# Editing a minibinder against ribosome-binding factor A

Target, bacterial ribosome-binding factor A: MASRRSERVSGLLLETVAAILLREVKDPRVRGVILTAASISPDLGDARIFFRTLGSAERQPNRAEVEAGLKSAGPYIRRQIAGRLQLRRIPQLRFVYDTSIDQANHMESLLQQARTKAAAPTPSASQENKPPCPK

Starting binder, an 88-residue helical miniprotein: HSGRFARRFRRMRRIFRRNPNNLRDFRRELRDLMREFIRELREEGLEEEAEEAEALLEELRNGDRYSVEDIFLMFFQYFLAFLAEERQ

Here is the predicted structure of the unmutated complex.
């Protein structure tokens, strides 16, 4: 059974790995990688980090090269996670290509993950709330 | 800060679900969300971060290298990184 702790940790992992890939990993093979989701085992031993590459299906980069770059970056990323997150256990990372093809469902998945990150102080107001900063 | 942007991401989801084939509404809402995010970054004195987000906004306005969905994904990645940095 997936726990609330498991969901919270997955959100923290997604955010932290995204920051590391964006700011710190210089391997050109992972340039343009976009993270879409993370899941973690209940014992925190293993985590799947789901990713896509930018571009359409007809102009996909060499996925084997991307996966090799992500695998090469894995130990660095795991070390940074250990230093930045106060986790009971630091998971082994497995990068998994996100094969979702429905743009609407893909967008929904990304938005659900962002909402999960905000769940601890979840606002009762929903999407019909007007933004405080009118344009 | 992070709560405000989480609410705005939920707003984007609502717009997309209501009109999944209306990219004009999605593009407009994405532009507005990115502008608000950039404004917040500048108010906090995070100018380098604001310039990076501005480059994505320019791609949305004037670029033709990426689809609107790709730009949303790029912005979402940047937003995730911002959330992680905010925690430190």
């Amino acid at each position: 059974m997936a726990s609330r702790r498991s969901e919270r940790v997955s959100g923290l992992l997604l955010e932290t790995v995204a920051a590391i890939l964006l700011r710190e990993v210089k391997d050109p093979r992972v340039r343009g990688v976009i993270l879409t989701a993370a899941s973690i085992s209940p014992d925190l031993g293993d985590a799947r980090i789901f990713f896509r590459t930018l571009g359409s299906a007809e102009r996909q980069p060499n996925r084997a090269e991307v996966e090799a770059g992500l695998k090469s970056a894995g130990p660095y990323i795991r070390r940074q996670i250990a230093g930045r997150l106060q986790l009971r256990r630091i998971p082994q990372l497995r990068f998994v290509y996100d094969t979702s093809i429905d743009q609407a469902n893909h967008m929904e998945s990304l938005l659900q993950q962002a909402r999960t990150k905000a769940a601890a102080p979840t606002p009762s107001a929903s999407q019909e709330n007007k933004p405080p900063c009118p344009k | 800060h992070s709560g405000r942007f989480a609410r705005r991401f939920r707003r984007m989801r609502r717009i997309f679900r209501r009109n999944p084939n209306n990219l004009r509404d999605f593009r407009r809402e994405l532009r507005d969300l990115m502008r608000e995010f950039i404004r917040e970054l500048r108010e906090e004195g995070l100018e380098e971060e604001a310039e990076e987000a501005e480059a994505l906004l320019e791609e949305l306005r004037n670029g033709d290298r990426y689809s609107v969905e790709d730009i949303f994904l790029m912005f979402f990645q940047y937003f995730l990184a911002f959330l992680a940095e905010e925690r430190q």

The binder initially lays its fourth helix across a largely hydrophobic patch of the target, formed by Leu14, Ala18, Ala19 and Leu22 on a helix and Ile34 and Leu35 on a strand. The target's Glu15 and Arg23 add charge nearby, while the binder's first helix leans on the target's C-terminal region around Met107 and Glu108.

All structures and outcomes described here are computed, and none has been measured. Each candidate is compared with the parent sequence, meaning the best design up to that point.

## 1. F76I/Y78E

F76I/Y78E comes out behind in the prediction and is dropped. In the parent sequence, Phe76 packs against the target's Leu110 and Ala114, while Tyr78 touches Leu22 and hydrogen-bonds to Arg23. The candidate has no reliable pose. Losing aromatic surface may be the cause, but the two edits cannot be separated.

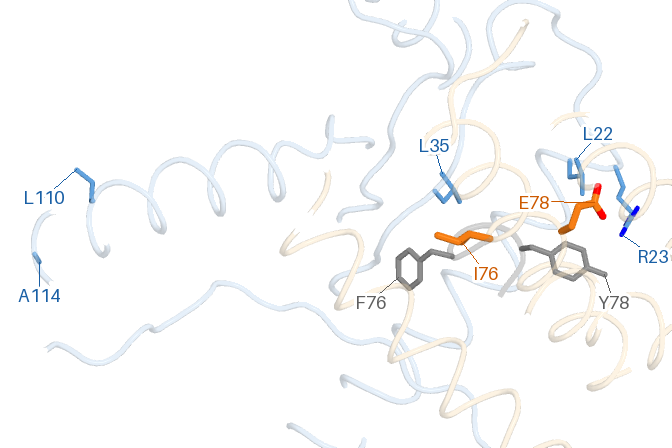
F76I/Y78E with target Leu22, Arg23, Leu35, Leu110 and Ala114; in the close-ups, old side chains are gray, new ones orange and target residues blue. These views use one predicted model apiece and draw its polar contacts as dashes; the description keeps to bonds found in a majority of the models.

## 2. P20I

P20I is expected to reduce affinity and is not kept. Pro20 sits in a binder loop without steady target contact, and the candidate cannot be placed with confidence. No lost contact accounts for this.

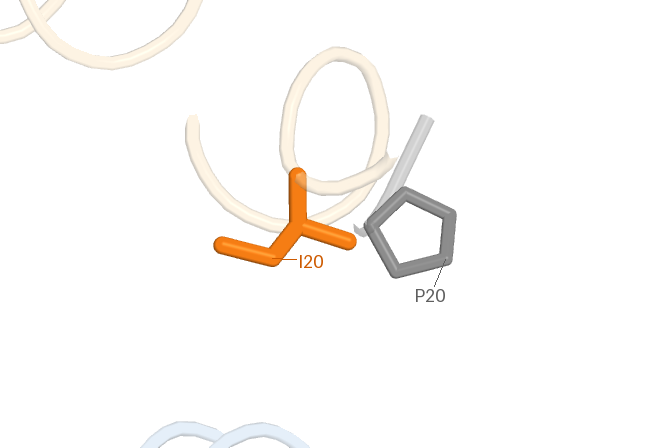
P20I laid onto the earlier pose, with no target residue close enough to draw.

## 3. S2I/Q77M

S2I/Q77M comes out far ahead in the prediction and becomes the parent sequence. Gln77, on the fourth helix, touched the target's Ile34 and Leu35 and hydrogen-bonded to the Leu35 backbone. Methionine gives up that bond, keeps the packing and also reaches Ala18 and Leu21. The pose shifts, and binder Glu69 gains a salt bridge to target Arg52.

A flexible, nonpolar side chain plausibly suits this greasy spot better than an amide. Position 2 has no steady contact before or after, so Met77 is the likelier contributor, though it is not tested alone.

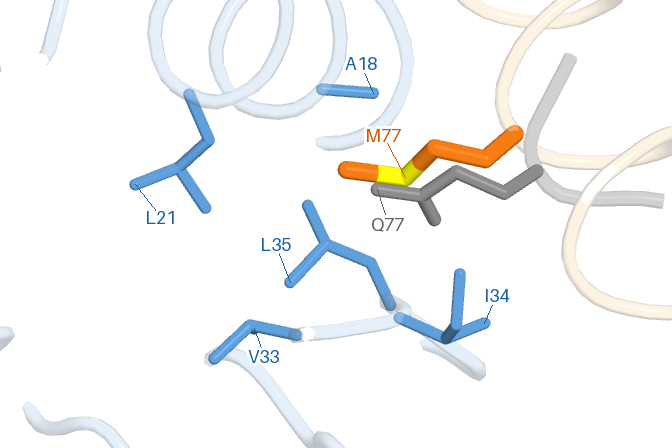
Q77M with target Ala18, Leu21, Val33, Ile34 and Leu35.

## 4. L73V/F76S

With L73V/F76S, predicted affinity falls sharply, and both edits are discarded. In the shifted pose, Leu73 rests on the target's Ile34 and Arg52, whereas Phe76 only grazes Leu35. Shrinking both leaves no dependable pose. Valine may be too short to replace leucine against the strands, although the serine could also be responsible.

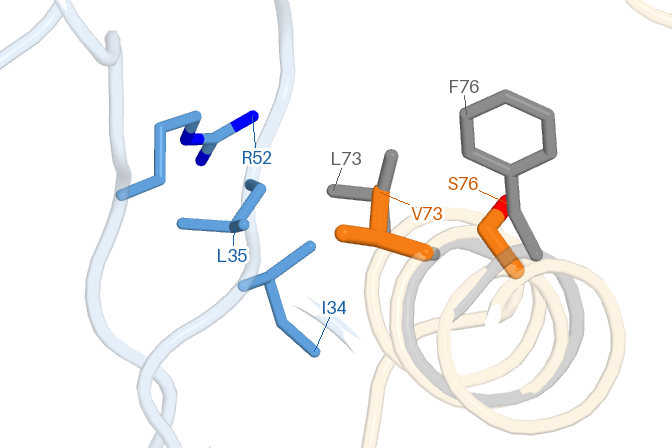
L73V/F76S laid onto the earlier pose, with target Ile34, Leu35 and Arg52.

## 5. E44R

E44R is expected to enhance affinity and is carried forward. Neither glutamate nor arginine at this second-helix position holds a steady contact with the target. The charge reversal comes with a shift in pose, but no direct interaction explains the gain.

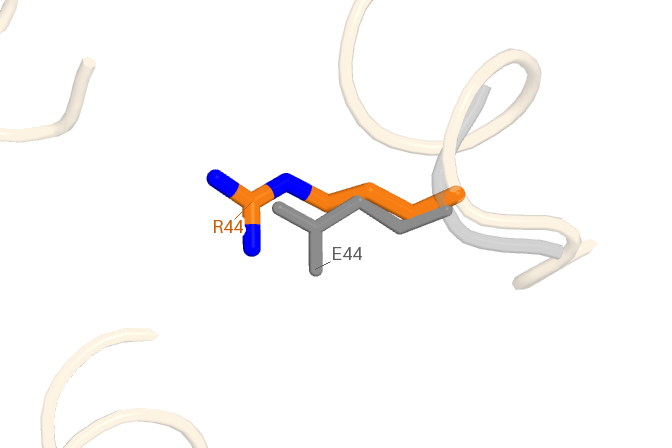
E44R with the old binder laid onto the new pose and no target residue close enough to draw.

## 6. P20I

On the updated parent sequence, P20I comes out about level in the prediction and is not adopted. The pose moves, but neither residue engages the target steadily. Since the same edit fell behind earlier, its effect appears to depend on the surrounding design.

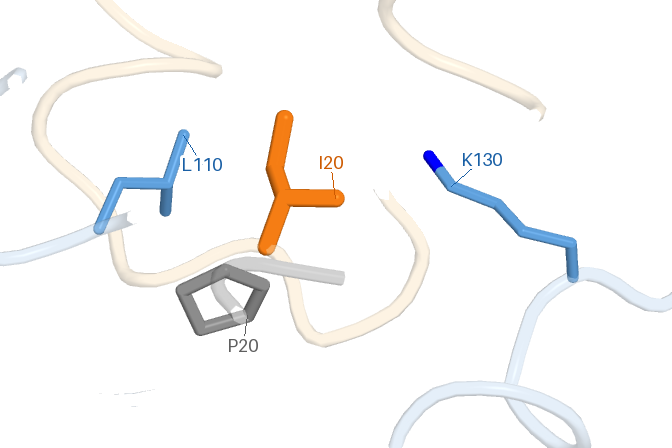
P20I with target Leu110 and Lys130.

## 7. F16L/N19G

F16L/N19G comes out ahead in the prediction, and both edits stay. Phe16, on the first helix, lay against the target's Met107; after another shift in pose, Leu16 packs on Ile101. In the adjoining loop, Asn19 had no steady contact, and Gly19 just brushes target Ala104. Leucine may fit the new hydrophobic partner well, or glycine may ease the turn.

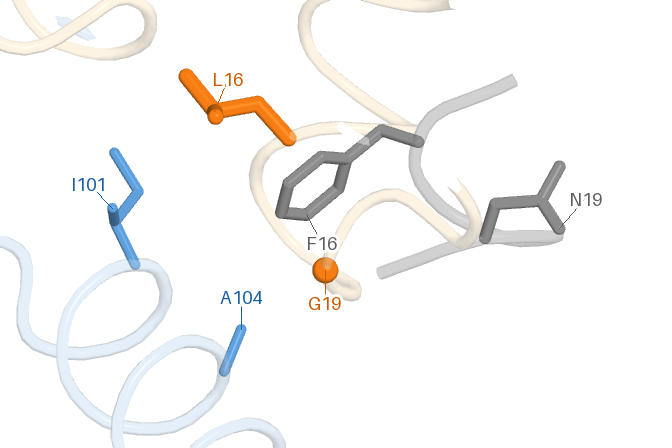
F16L/N19G with target Ile101 and Ala104, the old binder laid onto the new pose.

## 8. F76H

Predicted affinity rises with F76H, which joins the parent sequence. Phe76 only skimmed the target's Leu14, Leu35 and Thr36, and His76 makes no steady contact. A smaller, more polar ring may be easier to accommodate at the edge of the patch, but the contacts themselves do not show why it helps.

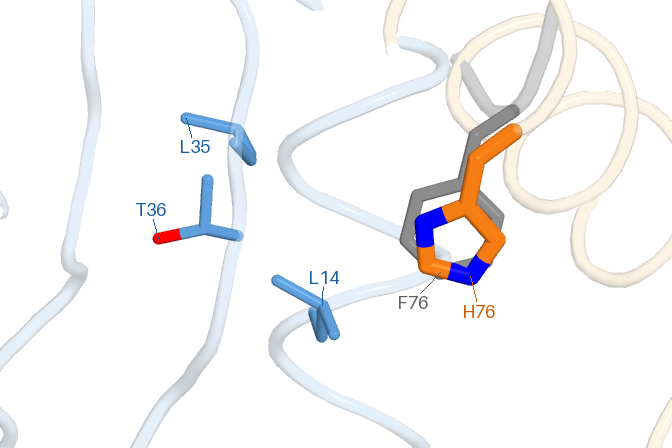
F76H with target Leu14, Leu35 and Thr36.

## 9. A84R/R87K

A84R/R87K falls far behind in the prediction and is set aside. Near the end of the fourth helix, Arg87 packs on the target's Leu12, forms a salt bridge with Glu15 and hydrogen-bonds to Thr16. Lysine keeps only the salt bridge. Arg84 retains alanine's contact with Glu15, reaches Ala19 and picks up a hydrogen bond to Thr16.

Those additions evidently do not compensate. Lysine lacks the broad guanidinium group that can serve several partners at once, and a bulky residue at 84 may also crowd the helices.

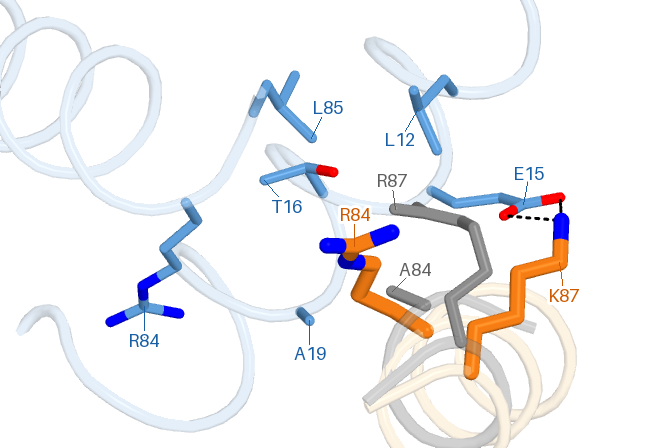
A84R/R87K with target Leu12, Glu15, Thr16, Ala19, Arg84 and Leu85.

## 10. E85L

E85L leaves predicted affinity essentially unchanged and is not retained. The binder's Glu85 forms a salt bridge with target Arg23, whereas leucine finds no steady partner. The pose shifts and binder Glu69 pairs with target Arg52, which may offset the loss.

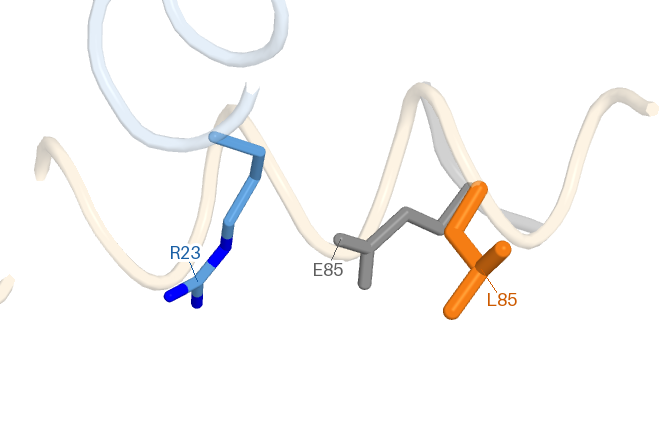
E85L with target Arg23.

## 11. E51R

The prediction puts E51R roughly even with the parent sequence, which stands. This third-helix position has no lasting target contact with either charge. Elsewhere, binder Met74 gains packing on target Ile34, while binder Arg17 loses its salt bridge to target Asp98.

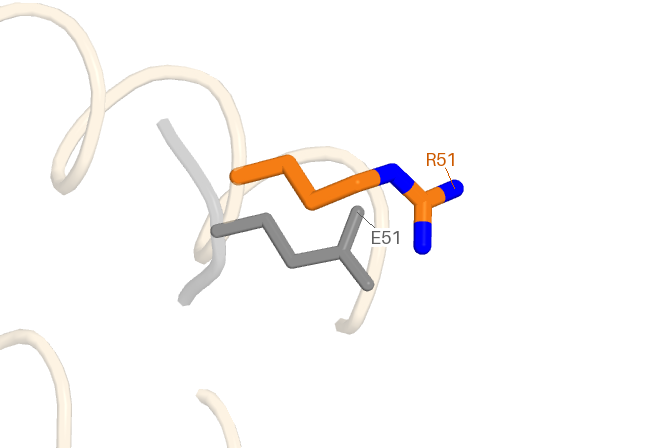
E51R, with no target residue close enough to draw.

## 12. L83G/R87N

L83G/R87N is expected to reduce affinity greatly and goes no further. Leu83 packed against the target's Glu15, which glycine scarcely reaches. Asn87 hydrogen-bonds to Glu15 but loses arginine's salt bridge and its contacts with Leu12 and Thr16. Binder Met74 gains contact with target Ile34, without rescuing the candidate.

Both replacements of Arg87 accompany large losses, suggesting that it anchors this end. Each comes with a second edit, however, and here glycine could also weaken the helix.

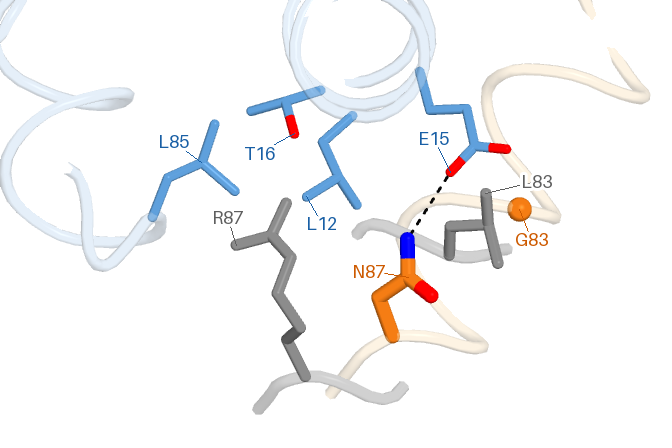
L83G/R87N with target Leu12, Glu15, Thr16 and Leu85.

## 13. E52Y

E52Y comes out behind in the prediction, so Glu52 stays. From the binder's third helix, this glutamate forms a salt bridge with target Arg23; tyrosine makes no steady contact. Binder Tyr78 also loses its packing on target Leu22, though Met77 gains contact with Leu21. The acid probably both complements Arg23 and helps hold the neighbouring packing in place.

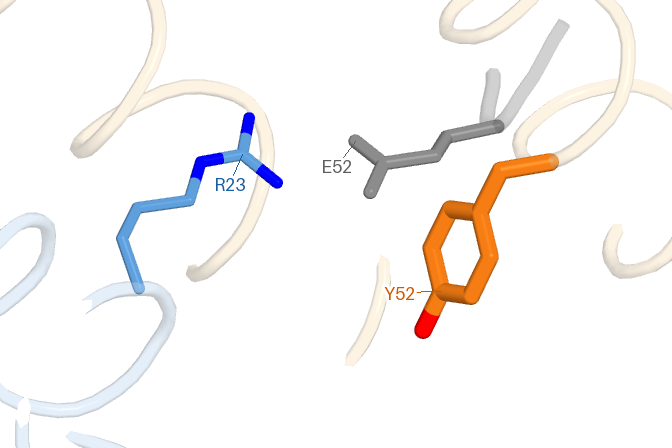
E52Y with target Arg23.

## 14. R13M

R13M is expected to enhance affinity and enters the parent sequence. Arg13, on the first helix, hydrogen-bonded to the backbone of target Thr36, whereas methionine only lightly touches Thr36 and Ile101. Binder Arg17 now bonds to that backbone instead, and Leu16 and Met74 pack on the target's Ile101 and Ile34, respectively. The benefit seems indirect: removing one arginine may let its neighbours settle more favorably.

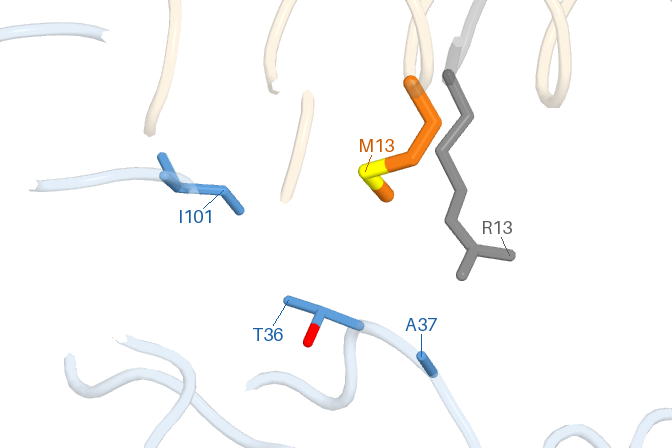
R13M with target Thr36, Ala37 and Ile101.

## 15. D70E/H76V

D70E/H76V comes out behind in the prediction, and neither edit is kept. Asp70 forms a salt bridge with the target's Arg52 and packs on Leu54. The longer glutamate keeps Leu54 but trades the bridge for hydrogen bonds to Ser56 and the Gly55 backbone. Binder Arg65 also gains a salt bridge to target Glu58.

Position 76 merely grazes target Leu35 as either histidine or valine. Aspartate's shorter reach may suit Arg52 better, but valine could share in the loss.

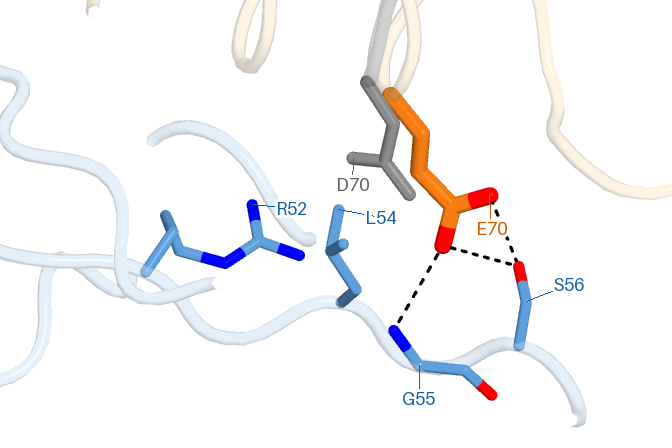
D70E with target Arg52, Leu54, Gly55 and Ser56.

## 16. E49Y

E49Y makes no appreciable difference to predicted affinity and is left out. On the third helix, glutamate and tyrosine alike make only glancing contact with target Arg23. Binder Met13 packs more fully on target Thr36, while Arg17 loses its hydrogen bond to that residue's backbone.

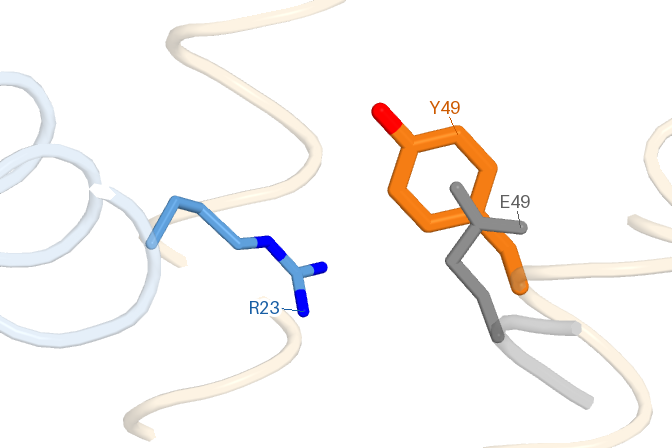
E49Y with target Arg23.

## 17. R14Q

R14Q ends up about level in the prediction, leaving the parent sequence as it is. Neither side chain at this first-helix position touches the target steadily. Binder Met74 loses its contact with target Ile34, apparently at little cost.

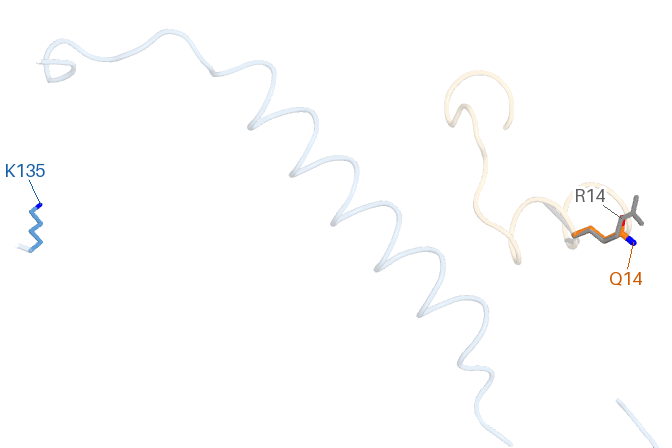
R14Q with target Lys135.

## The resulting design

The best design is candidate 14, carrying S2I/R13M/F16L/N19G/E44R/F76H/Q77M. It comes out far ahead of the starting binder in the prediction, with a confidently modelled interface.

Final sequence: HIGRFARRFRRMMRILRRGPNNLRDFRRELRDLMREFIRELRERGLEEEAEEAEALLEELRNGDRYSVEDIFLMFHMYFLAFLAEERQ

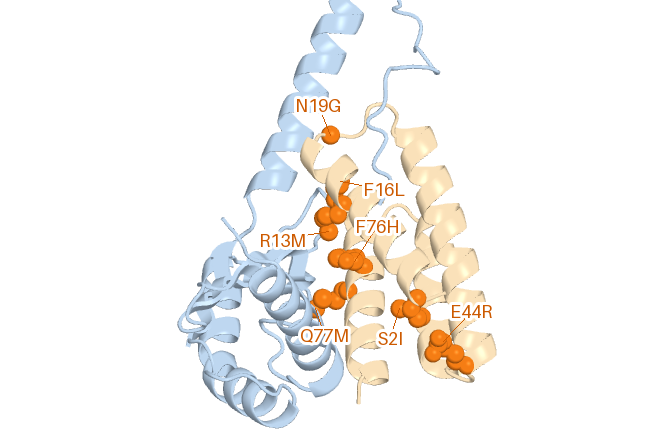
The final complex, with the target pale blue, the binder pale orange and side chains that differ from the start as orange spheres.

## What this target wants

The predictions favor a fourth helix with a nonpolar face against the target's helix and strands. Met77 covers the target's Ala18, Ile34 and Leu35, flanked by the binder's Leu73, Met74, Tyr78, Leu80 and Ala81. On the first helix, the favored design has Leu16 against target Ile101 and methionine at 13, with Arg17 bonding to the target's Thr36, Asp98 and Ser100.

Around that core, the predictions favor well-placed charges: binder Glu52 for target Arg23, Asp70 for Arg52, and Arg87 for Glu15, Thr16 and Leu12. The bridge from binder Glu85 appears dispensable, and position 76 does better as histidine than as phenylalanine.

The predictions disfavor replacing the binder's Glu52 with tyrosine. On the weaker evidence of paired edits, they also disfavor shrinking Leu73, Tyr78 or Leu83, lengthening Asp70, enlarging Ala84 and replacing Arg87, even with lysine.